A surface that mixes exposed charges with a hydrophobic pocket asks two things of a binder: polar partners to replace the water it strips from the charges, and a nonpolar shape to fit the pocket. The site considered here, on a nuclear transport factor 2 family protein from Actinomycetes, poses both demands to an antibody Fv. All structures and binding outcomes below are computed predictions, untested by experiment.

Target sequence: MPAAGVRRVADQYVTLMRAGRLDALDALMAPDVVRVAPLETGGDPVERRGTAQIVANADRLLADVEINAVDVDPPLLDDDRFAVRFRFDQTHTPTGARSSTTKLSLYTVTDGLISREEVFYYDAPQAVST

Starting antibody: VH: QVQLQESGPGLVKPSETLSLTCTVSGFSLNSNELHWVRQAPGKGLEWLGVISYEGDTLYNTPFTSRLTISVDTSKNQFSLKLSSVTAADTAVYYCARQRWGGTLHWGQGTLVTVSS VL: EIVLTQSPDFQSVTPKEKVTITCRASQSVSFGLHWYQQKPDQSPKLLIKHASTLHSGIPSRFSGSGSGTDFTLTINSLEAEDAATYYCQQSRTDSRTFGQGTKLEIK

Predicted starting complex, target first:
Amino acid sequence: MPAAGVRRVADQYVTLMRAGRLDALDALMAPDVVRVAPLETGGDPVERRGTAQIVANADRLLADVEINAVDVDPPLLDDDRFAVRFRFDQTHTPTGARSSTTKLSLYTVTDGLISREEVFYYDAPQAVST
Amino acid sequence: QVQLQESGPGLVKPSETLSLTCTVSGFSLNSNELHWVRQAPGKGLEWLGVISYEGDTLYNTPFTSRLTISVDTSKNQFSLKLSSVTAADTAVYYCARQRWGGTLHWGQGTLVTVSS
Amino acid sequence: EIVLTQSPDFQSVTPKEKVTITCRASQSVSFGLHWYQQKPDQSPKLLIKHASTLHSGIPSRFSGSGSGTDFTLTINSLEAEDAATYYCQQSRTDSRTFGQGTKLEIK
């Protein structure tokens, strides 16, 4: 059984992600939210804290990438958590190289807000490679 | 390279319909929104509305009765029609694209003068 | 329906001065606030996205700060080519709104 409010948060989050409304996501996030991801480029930290750091990282990752399409699966809910699979069809703008990236994210909800995201890539991310 | 080009008549008579086209090249229209923004001479930027590739629209409230934004995906073209124009509708009209997760990328704009 | 109010409306400035422009939102836009520069007869040009991220190719003398309702664009050591009108813009909602603009002129 999902905890109270988890379905609402999960459904709203998926809606915003399908629309690419990254600057509206913080309404669903705790101020001290933590995002844990593998190294997405060499030398980067695996953990980011707070919505400002998460947005700055998204801007950095998208700087050289055009997203051609995004698939966002319906959320899978369990207790105080939900999981979402994403698939990005993307083009590296400097080289024109097109690729697909699939990730699974696990979200923890605390007091009606996302407090944690844990990211699992199907393959090592190659967003800025030639 | 992504290119946005506004086109249409530079002069429109009062009470007629202003009609503009924005031609888009260099990218797929999927996962993109196209916005129309105008700027009267010496004035600020005024957002008119947005259309998705699928044709879903949202208009700025003062324009809901006069404004139609549409898309022709076979031609990669977006259109703006503003009916019943007056001199107050004289402006530079911009189309601007927003990709998934991005900000506005602007065309060069086209001046439309409403005059007798 | 979010209103953005910029201050000042106009400022006459001397080269090398530090210039600060503010933008206040009528309700929180969090970090969904962007800054544009517009020179006469040109399209707006993105300077700062998401309150504080400098857009590629923009000189480092430009910076942005703030979140929620109060935002600041700063130009450290103004150059002559920075004479322009500056707009803030919010993207928090599906509709977009712009500030009324701040015009900077060189003395």

Antibody residues are marked HC for heavy chain or LC for light chain, and unmarked residues belong to the target. Numbering is sequential along each chain. At the start, HC Trp100 occupies the pocket, HC Arg97 and HC Arg99 pair with Glu66, and the light chain meets Arg21, Asp23, Asp26 and Asp59. Each candidate is made from the best design so far, called the parent, and compared with it.

What does HC W100F do in the pocket? The CDR-H3 tryptophan lies against Met17, Gly20, Leu22, Ile67, Val70 and Phe88, and hydrogen-bonds to the Met17 backbone. The candidate is predicted to bind worse and is set aside. Phenylalanine keeps those neighbours and adds Leu62, while HC Ser31 gains a bond to the Val70 backbone. However, the new ring has no NH to offer Met17, a loss that seems to outweigh the gains in this parent.

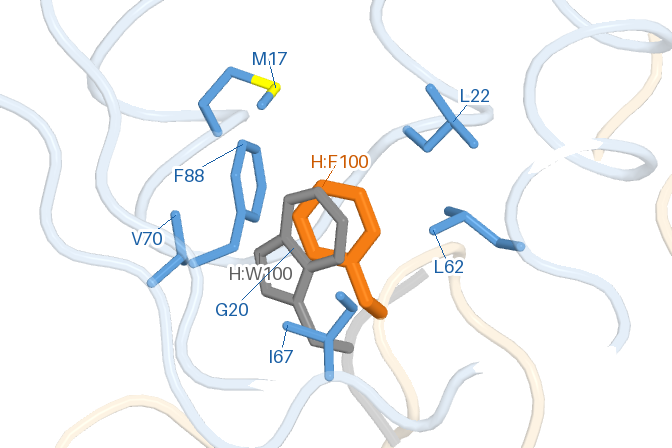
HC W100F with Met17, Gly20, Leu22, Leu62, Ile67, Val70 and Phe88, showing the old side chain in gray, the new one in orange and target residues in blue. In every panel, a dashed line is a polar contact in that particular model; some don't hold up in repeat predictions, and the text doesn't count them.

How does LC D94H fare, given that this CDR-L3 aspartate forms a salt bridge with Arg21? Predicted binding is about the same, so the parent stays. Histidine rests against Arg21 and hydrogen-bonds to it, and its backbone bonds to Asp23. The pose also shifts, with LC Ser30 trading Asp26 for Asp59 and LC Phe31 leaving Val55. The new contacts appear to balance the lost ones.

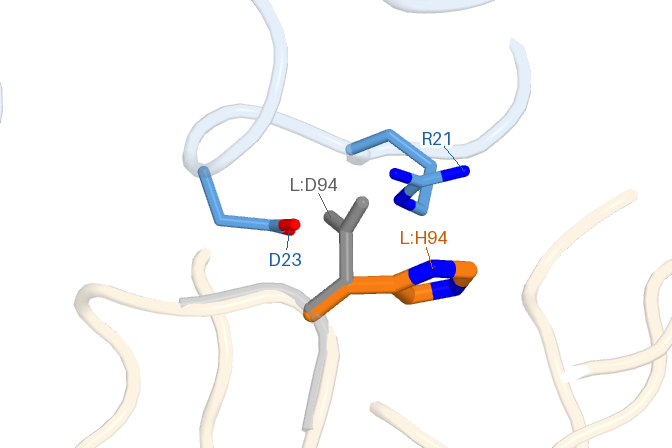
LC D94H near Arg21 and Asp23, with the old binder superimposed on the new pose.

What follows from LC S30D, at a CDR-L1 serine that hydrogen-bonds to Asp26? This candidate is predicted to bind far worse and is dropped. It yields no reliable model of the complex, so its contacts cannot be read. Charge repulsion is the likely cause, since a hydroxyl that could donate a bond to Asp26 becomes another carboxylate.

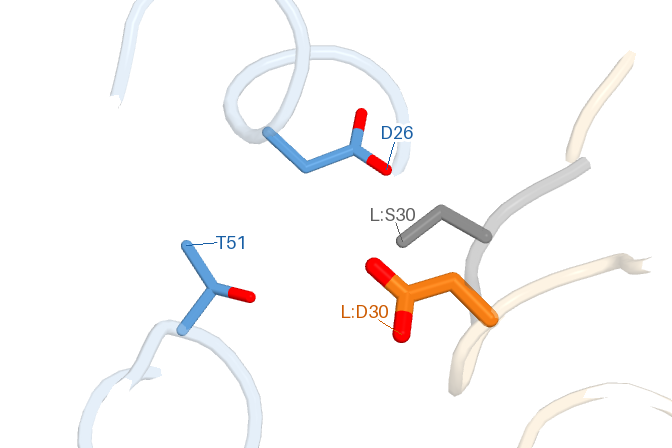
LC S30D with Asp26 and Thr51.

What happens when LC S91G removes a CDR-L3 side chain that hydrogen-bonds to Asp23? The design is predicted to bind better and becomes the parent. The glycine backbone bonds to Arg21, LC His34 takes over as a partner for Asp23, and LC Phe31 reaches Ala52. Glycine's small size and backbone freedom may let the light chain settle more comfortably while Asp23 remains satisfied.

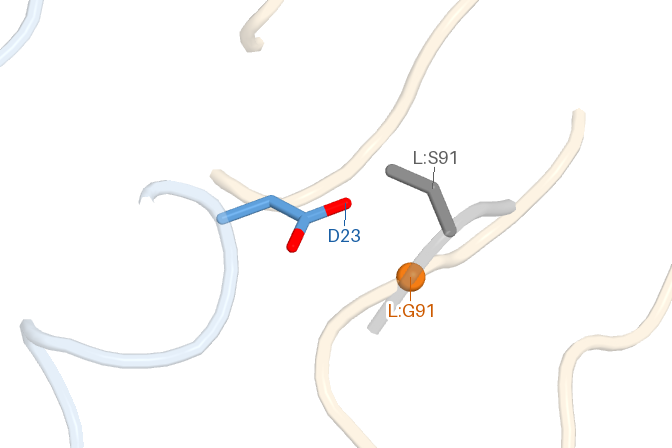
LC S91G beside Asp23.

How does LC S30R, a positive charge in place of the serine bonded to Asp26, affect the interface? It is predicted to bind about as well as the parent and is not kept. Arginine lies along Asp26 and bonds to the backbones of Asp26 and Met29, but LC Arg92 loses its salt bridge to Asp26. The substitution seems merely to exchange one partner for another.

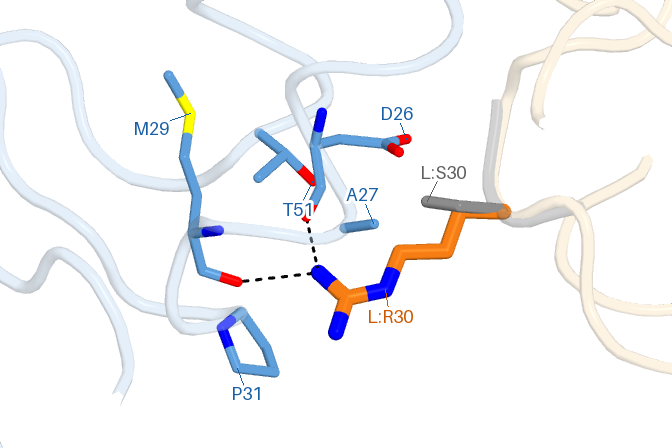
LC S30R with Asp26, Ala27, Met29, Pro31 and Thr51.

Does length matter in LC D94E, which extends the acid paired with Arg21 by one methylene? The prediction is essentially unchanged, and aspartate stays. Glutamate only grazes Arg21. Since histidine also gives up the salt bridge without evident cost, this ion pair probably contributes little.

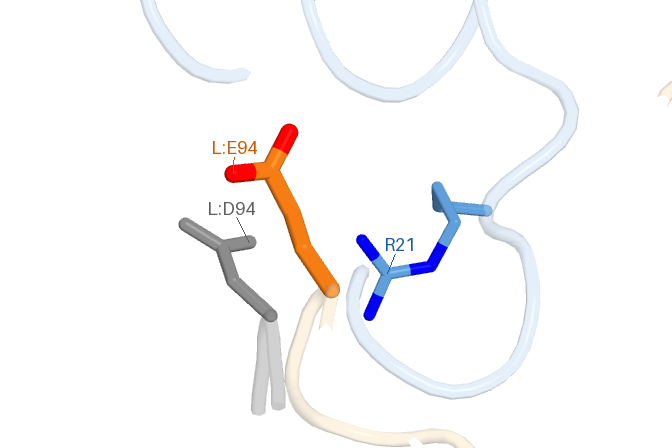
LC D94E beside Arg21.

What is the effect of HC G101A, at a CDR-H3 glycine whose backbone bonds to that of Gly20? With the added methyl, the antibody is predicted to bind worse, so glycine remains. Alanine touches Leu22, but the Gly20 bond disappears, HC Trp100 loses Leu22, and LC Thr53 loses its bond to Asp59. The loop may run so close to the target here that even a methyl displaces it.

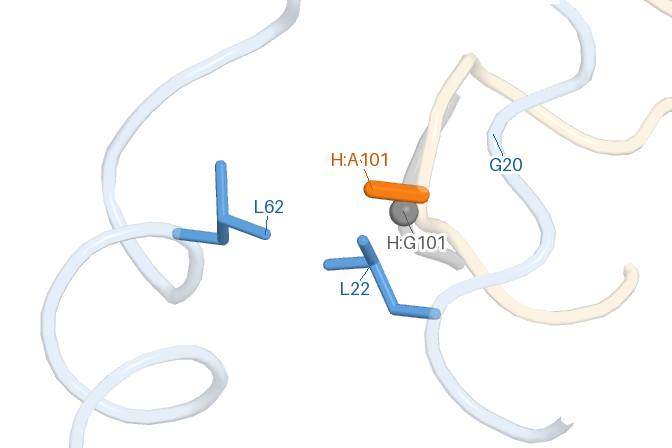
HC G101A with Gly20, Leu22 and Leu62.

How does HC W100F behave in a parent that carries LC S91G? The tryptophan still fills the pocket and bonds to the Met17 backbone. This time the candidate is predicted to bind better, and it is carried forward. Phenylalanine again gives up that bond and adds Leu62. Now, though, HC Gln98 bonds to the Ala19 backbone, HC Gly102 makes a backbone bond with Gly20, and HC Glu33 touches Ala19.

The smaller ring plausibly lets CDR-H3 draw closer to the target. Only LC S91G distinguishes this candidate from the earlier phenylalanine one, so the predicted value of a heavy-chain substitution depends here on the light chain.

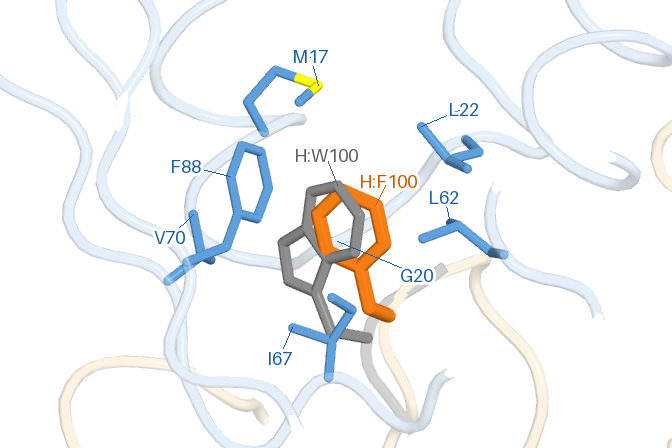
HC W100F among Met17, Gly20, Leu22, Leu62, Ile67, Val70 and Phe88.

What does LC H50R make of a CDR-L2 position where histidine touches Asp23, Val55 and Asp59, hydrogen-bonding to the last? The arginine variant is predicted to bind worse and is discarded. It forms a salt bridge with Asp59 and still meets Asp23, but leaves Val55. Complementary charge apparently cannot make up for the fit of a compact ring against that nonpolar side chain.

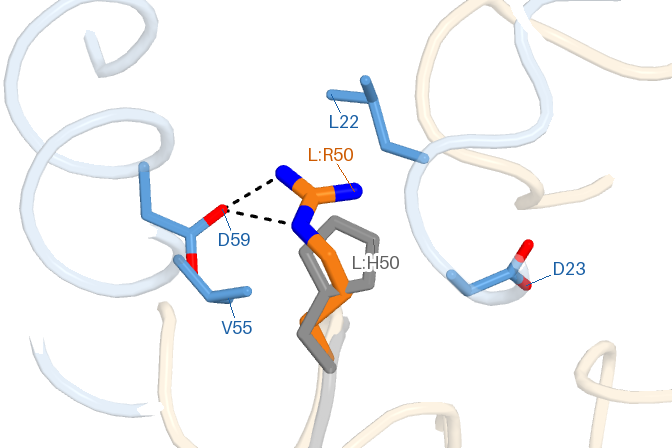
LC H50R with Leu22, Asp23, Val55 and Asp59.

What comes of LC R96K, where a CDR-L3 arginine sits against the like-charged Arg21? The candidate is predicted to bind neither better nor worse, leaving the parent in place. Lysine no longer presses against Arg21, though HC Gln98 now does, and HC Ser31 loses Ala69. A positive charge remains near Arg21, so any repulsion presumably persists.

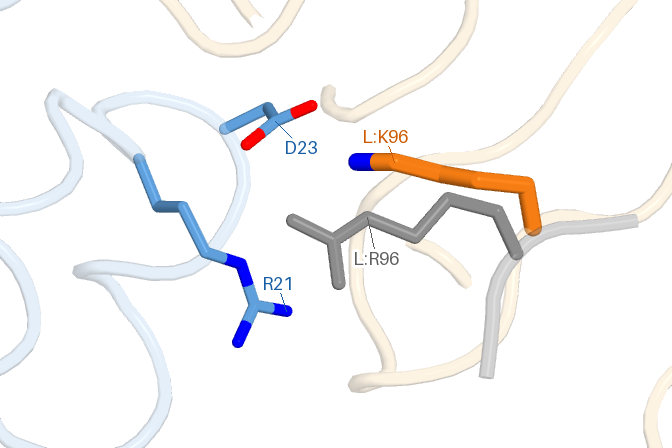
LC R96K near Arg21 and Asp23.

How does the edge of the site respond to HC F27Q, at a CDR-H1 phenylalanine that only brushes Asn68? This design is predicted to bind worse and is not retained. Glutamine gains a hydrogen bond to the Asn68 backbone, so the contacts do not explain the result. One possibility is that the aromatic ring supports the shape of its own loop.

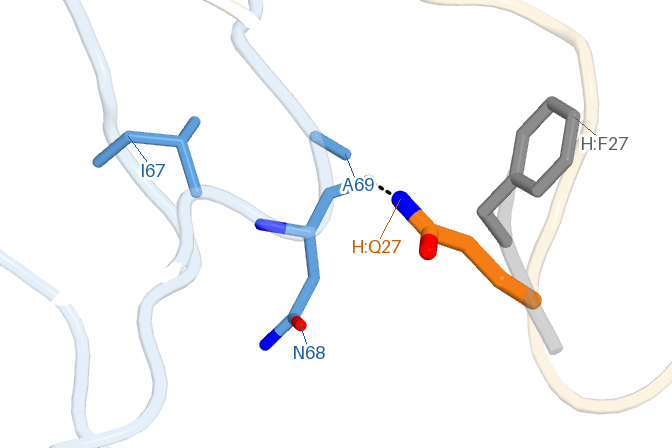
HC F27Q with Ile67, Asn68 and Ala69.

What about LC H50Q, which puts a neutral amide where histidine meets Asp23 and Val55 and bonds to Asp59? It is predicted to bind far worse, and histidine stays. Glutamine keeps Asp23 and Val55 but loses Asp59, and HC Ser31 loses its bond to the Val70 backbone. Taken with the arginine result, this suggests that the position must serve Val55 and Asp59 together.

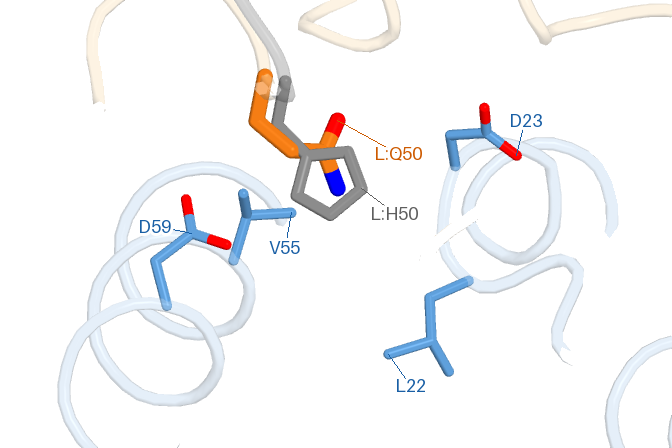
LC H50Q with Leu22, Asp23, Val55 and Asp59.

What does HC E54D do by shortening a CDR-H2 glutamate that has no lasting contact with the target? Predicted binding holds level, and the parent is unchanged. Aspartate finds no stable partner either, which probably explains why this conservative swap goes unnoticed.

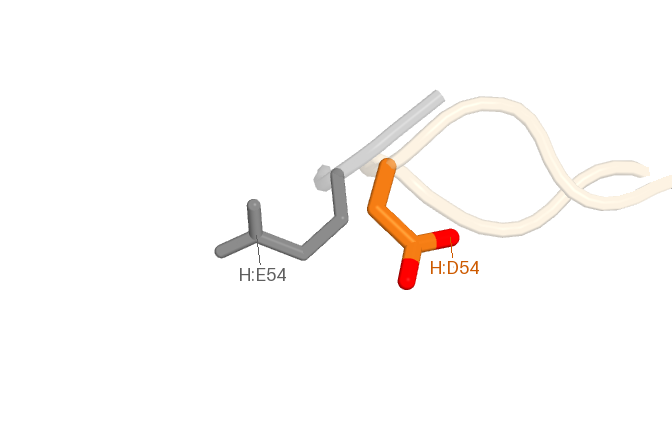
HC E54D, with no target residue near enough to be drawn.

How does LC T53S play out at a CDR-L2 threonine that rests against Asp59 and hydrogen-bonds to it? The serine version is predicted to bind better and takes over as parent. Both interactions with Asp59 survive. Elsewhere, LC Phe31 gains Asp23 and Thr51, LC Ser30 touches Asp26 instead of bonding to it, and the LC Arg92 backbone loses its bond to Arg21. Removing the methyl may let the light chain reseat, although the local contacts give no clear reason.

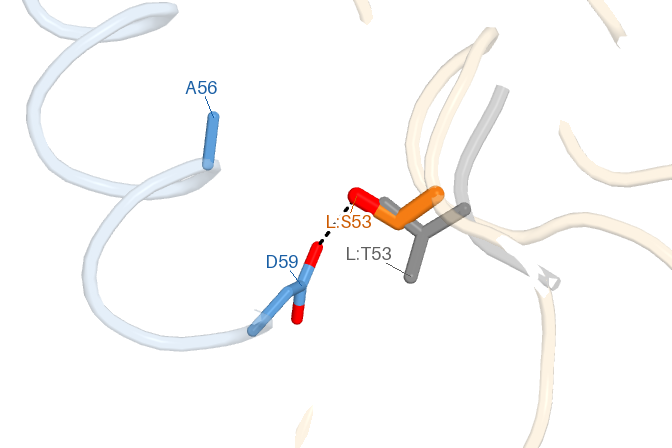
LC T53S beside Ala56 and Asp59.

What results when LC S53R replaces that serine, bonded to Asp59, with a long cation? The candidate is predicted to bind far worse, so serine is kept. Arginine touches Asp59 but makes neither a hydrogen bond nor a salt bridge with it. LC Phe31 loses Asp23, and the bridge between HC Arg97 and Glu66 breaks, although LC Ser30 regains its bond to Asp26. Bulk here seems to disturb the seating of both chains.

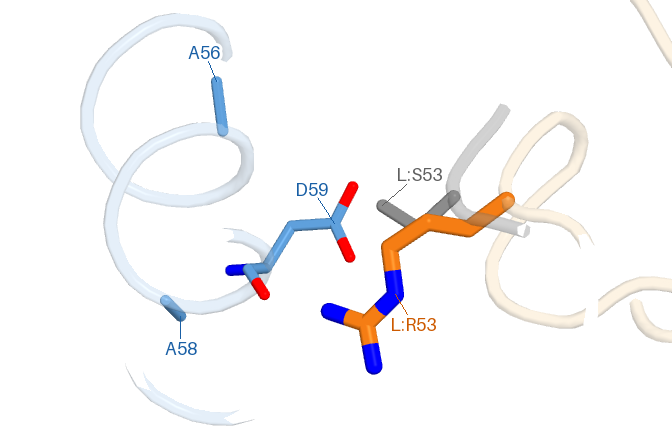
LC S53R with Ala56, Ala58 and Asp59.

What does HC F100W do to the present parent, whose phenylalanine contacts Met17, Gly20, Leu22, Leu62, Ile67, Val70 and Phe88? With tryptophan restored, the design is predicted to bind far worse, and phenylalanine stays. The Met17 backbone bond returns, but the ring loses Leu22. HC Glu33 and HC Gln98 let go of Ala19, and HC Gly102 loses its bond to Gly20. These loop contacts arrived with phenylalanine, which supports the idea that the larger ring holds CDR-H3 away.

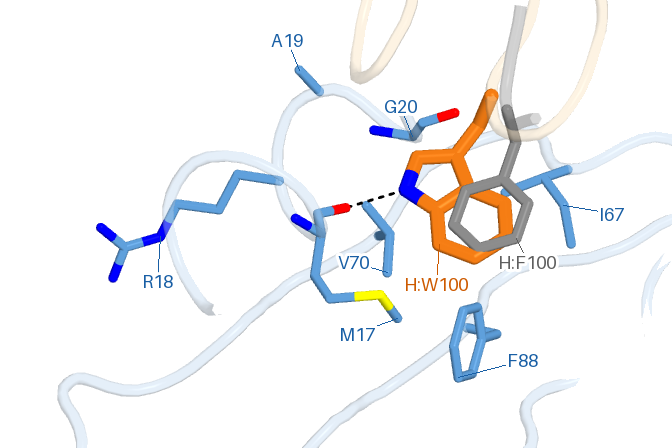
HC F100W with Met17, Arg18, Ala19, Gly20, Ile67, Val70 and Phe88.

The best design overall combines HC W100F with LC T53S/S91G. Its interface is modelled with confidence, and it is predicted to bind far better than the starting antibody.

Final antibody: VH: QVQLQESGPGLVKPSETLSLTCTVSGFSLNSNELHWVRQAPGKGLEWLGVISYEGDTLYNTPFTSRLTISVDTSKNQFSLKLSSVTAADTAVYYCARQRFGGTLHWGQGTLVTVSS VL: EIVLTQSPDFQSVTPKEKVTITCRASQSVSFGLHWYQQKPDQSPKLLIKHASSLHSGIPSRFSGSGSGTDFTLTINSLEAEDAATYYCQQGRTDSRTFGQGTKLEIK

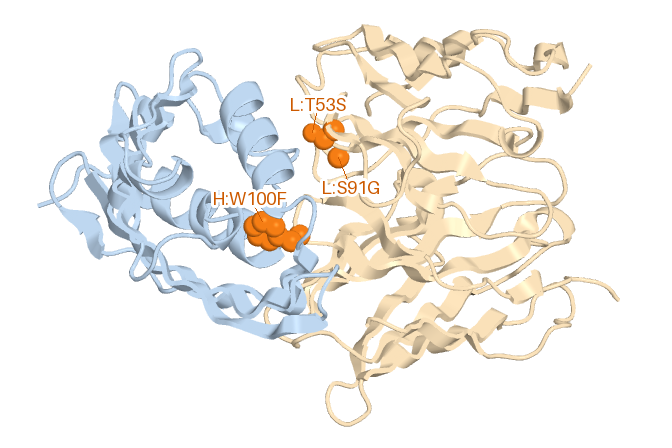
The whole final complex, with the target in pale blue, the binder in pale orange and the side chains that differ from the start as orange spheres.

For this target, the predictions favor an aromatic anchor surrounded by closely fitting loops. HC Phe100 fills the hydrophobic pocket, but is preferred to tryptophan only in designs that have LC Gly91. Beside it, HC Gln98, HC Gly101 and HC Gly102 bond to the backbone of Ala19 and Gly20, while HC Arg97 pairs with Glu66.

On the acidic face, the predictions favor compact hydrogen-bonding side chains: LC His34 for Asp23, LC His50 spanning Val55 and Asp59, and LC Ser53 for Asp59. LC Phe31 covers the neighbouring helix, and LC Arg92 pairs with Asp26. LC positions 94 and 96 and HC position 54 tolerate the substitutions tried.

The changes to avoid are an acid at LC position 30, added bulk at HC position 101 or LC position 53, and loss of the rings of LC His50 or HC Phe27. None of the arginines introduced near the target's aspartates improves predicted binding, whereas every retained substitution makes a side chain smaller, which suggests that close fit matters more here than extra charge.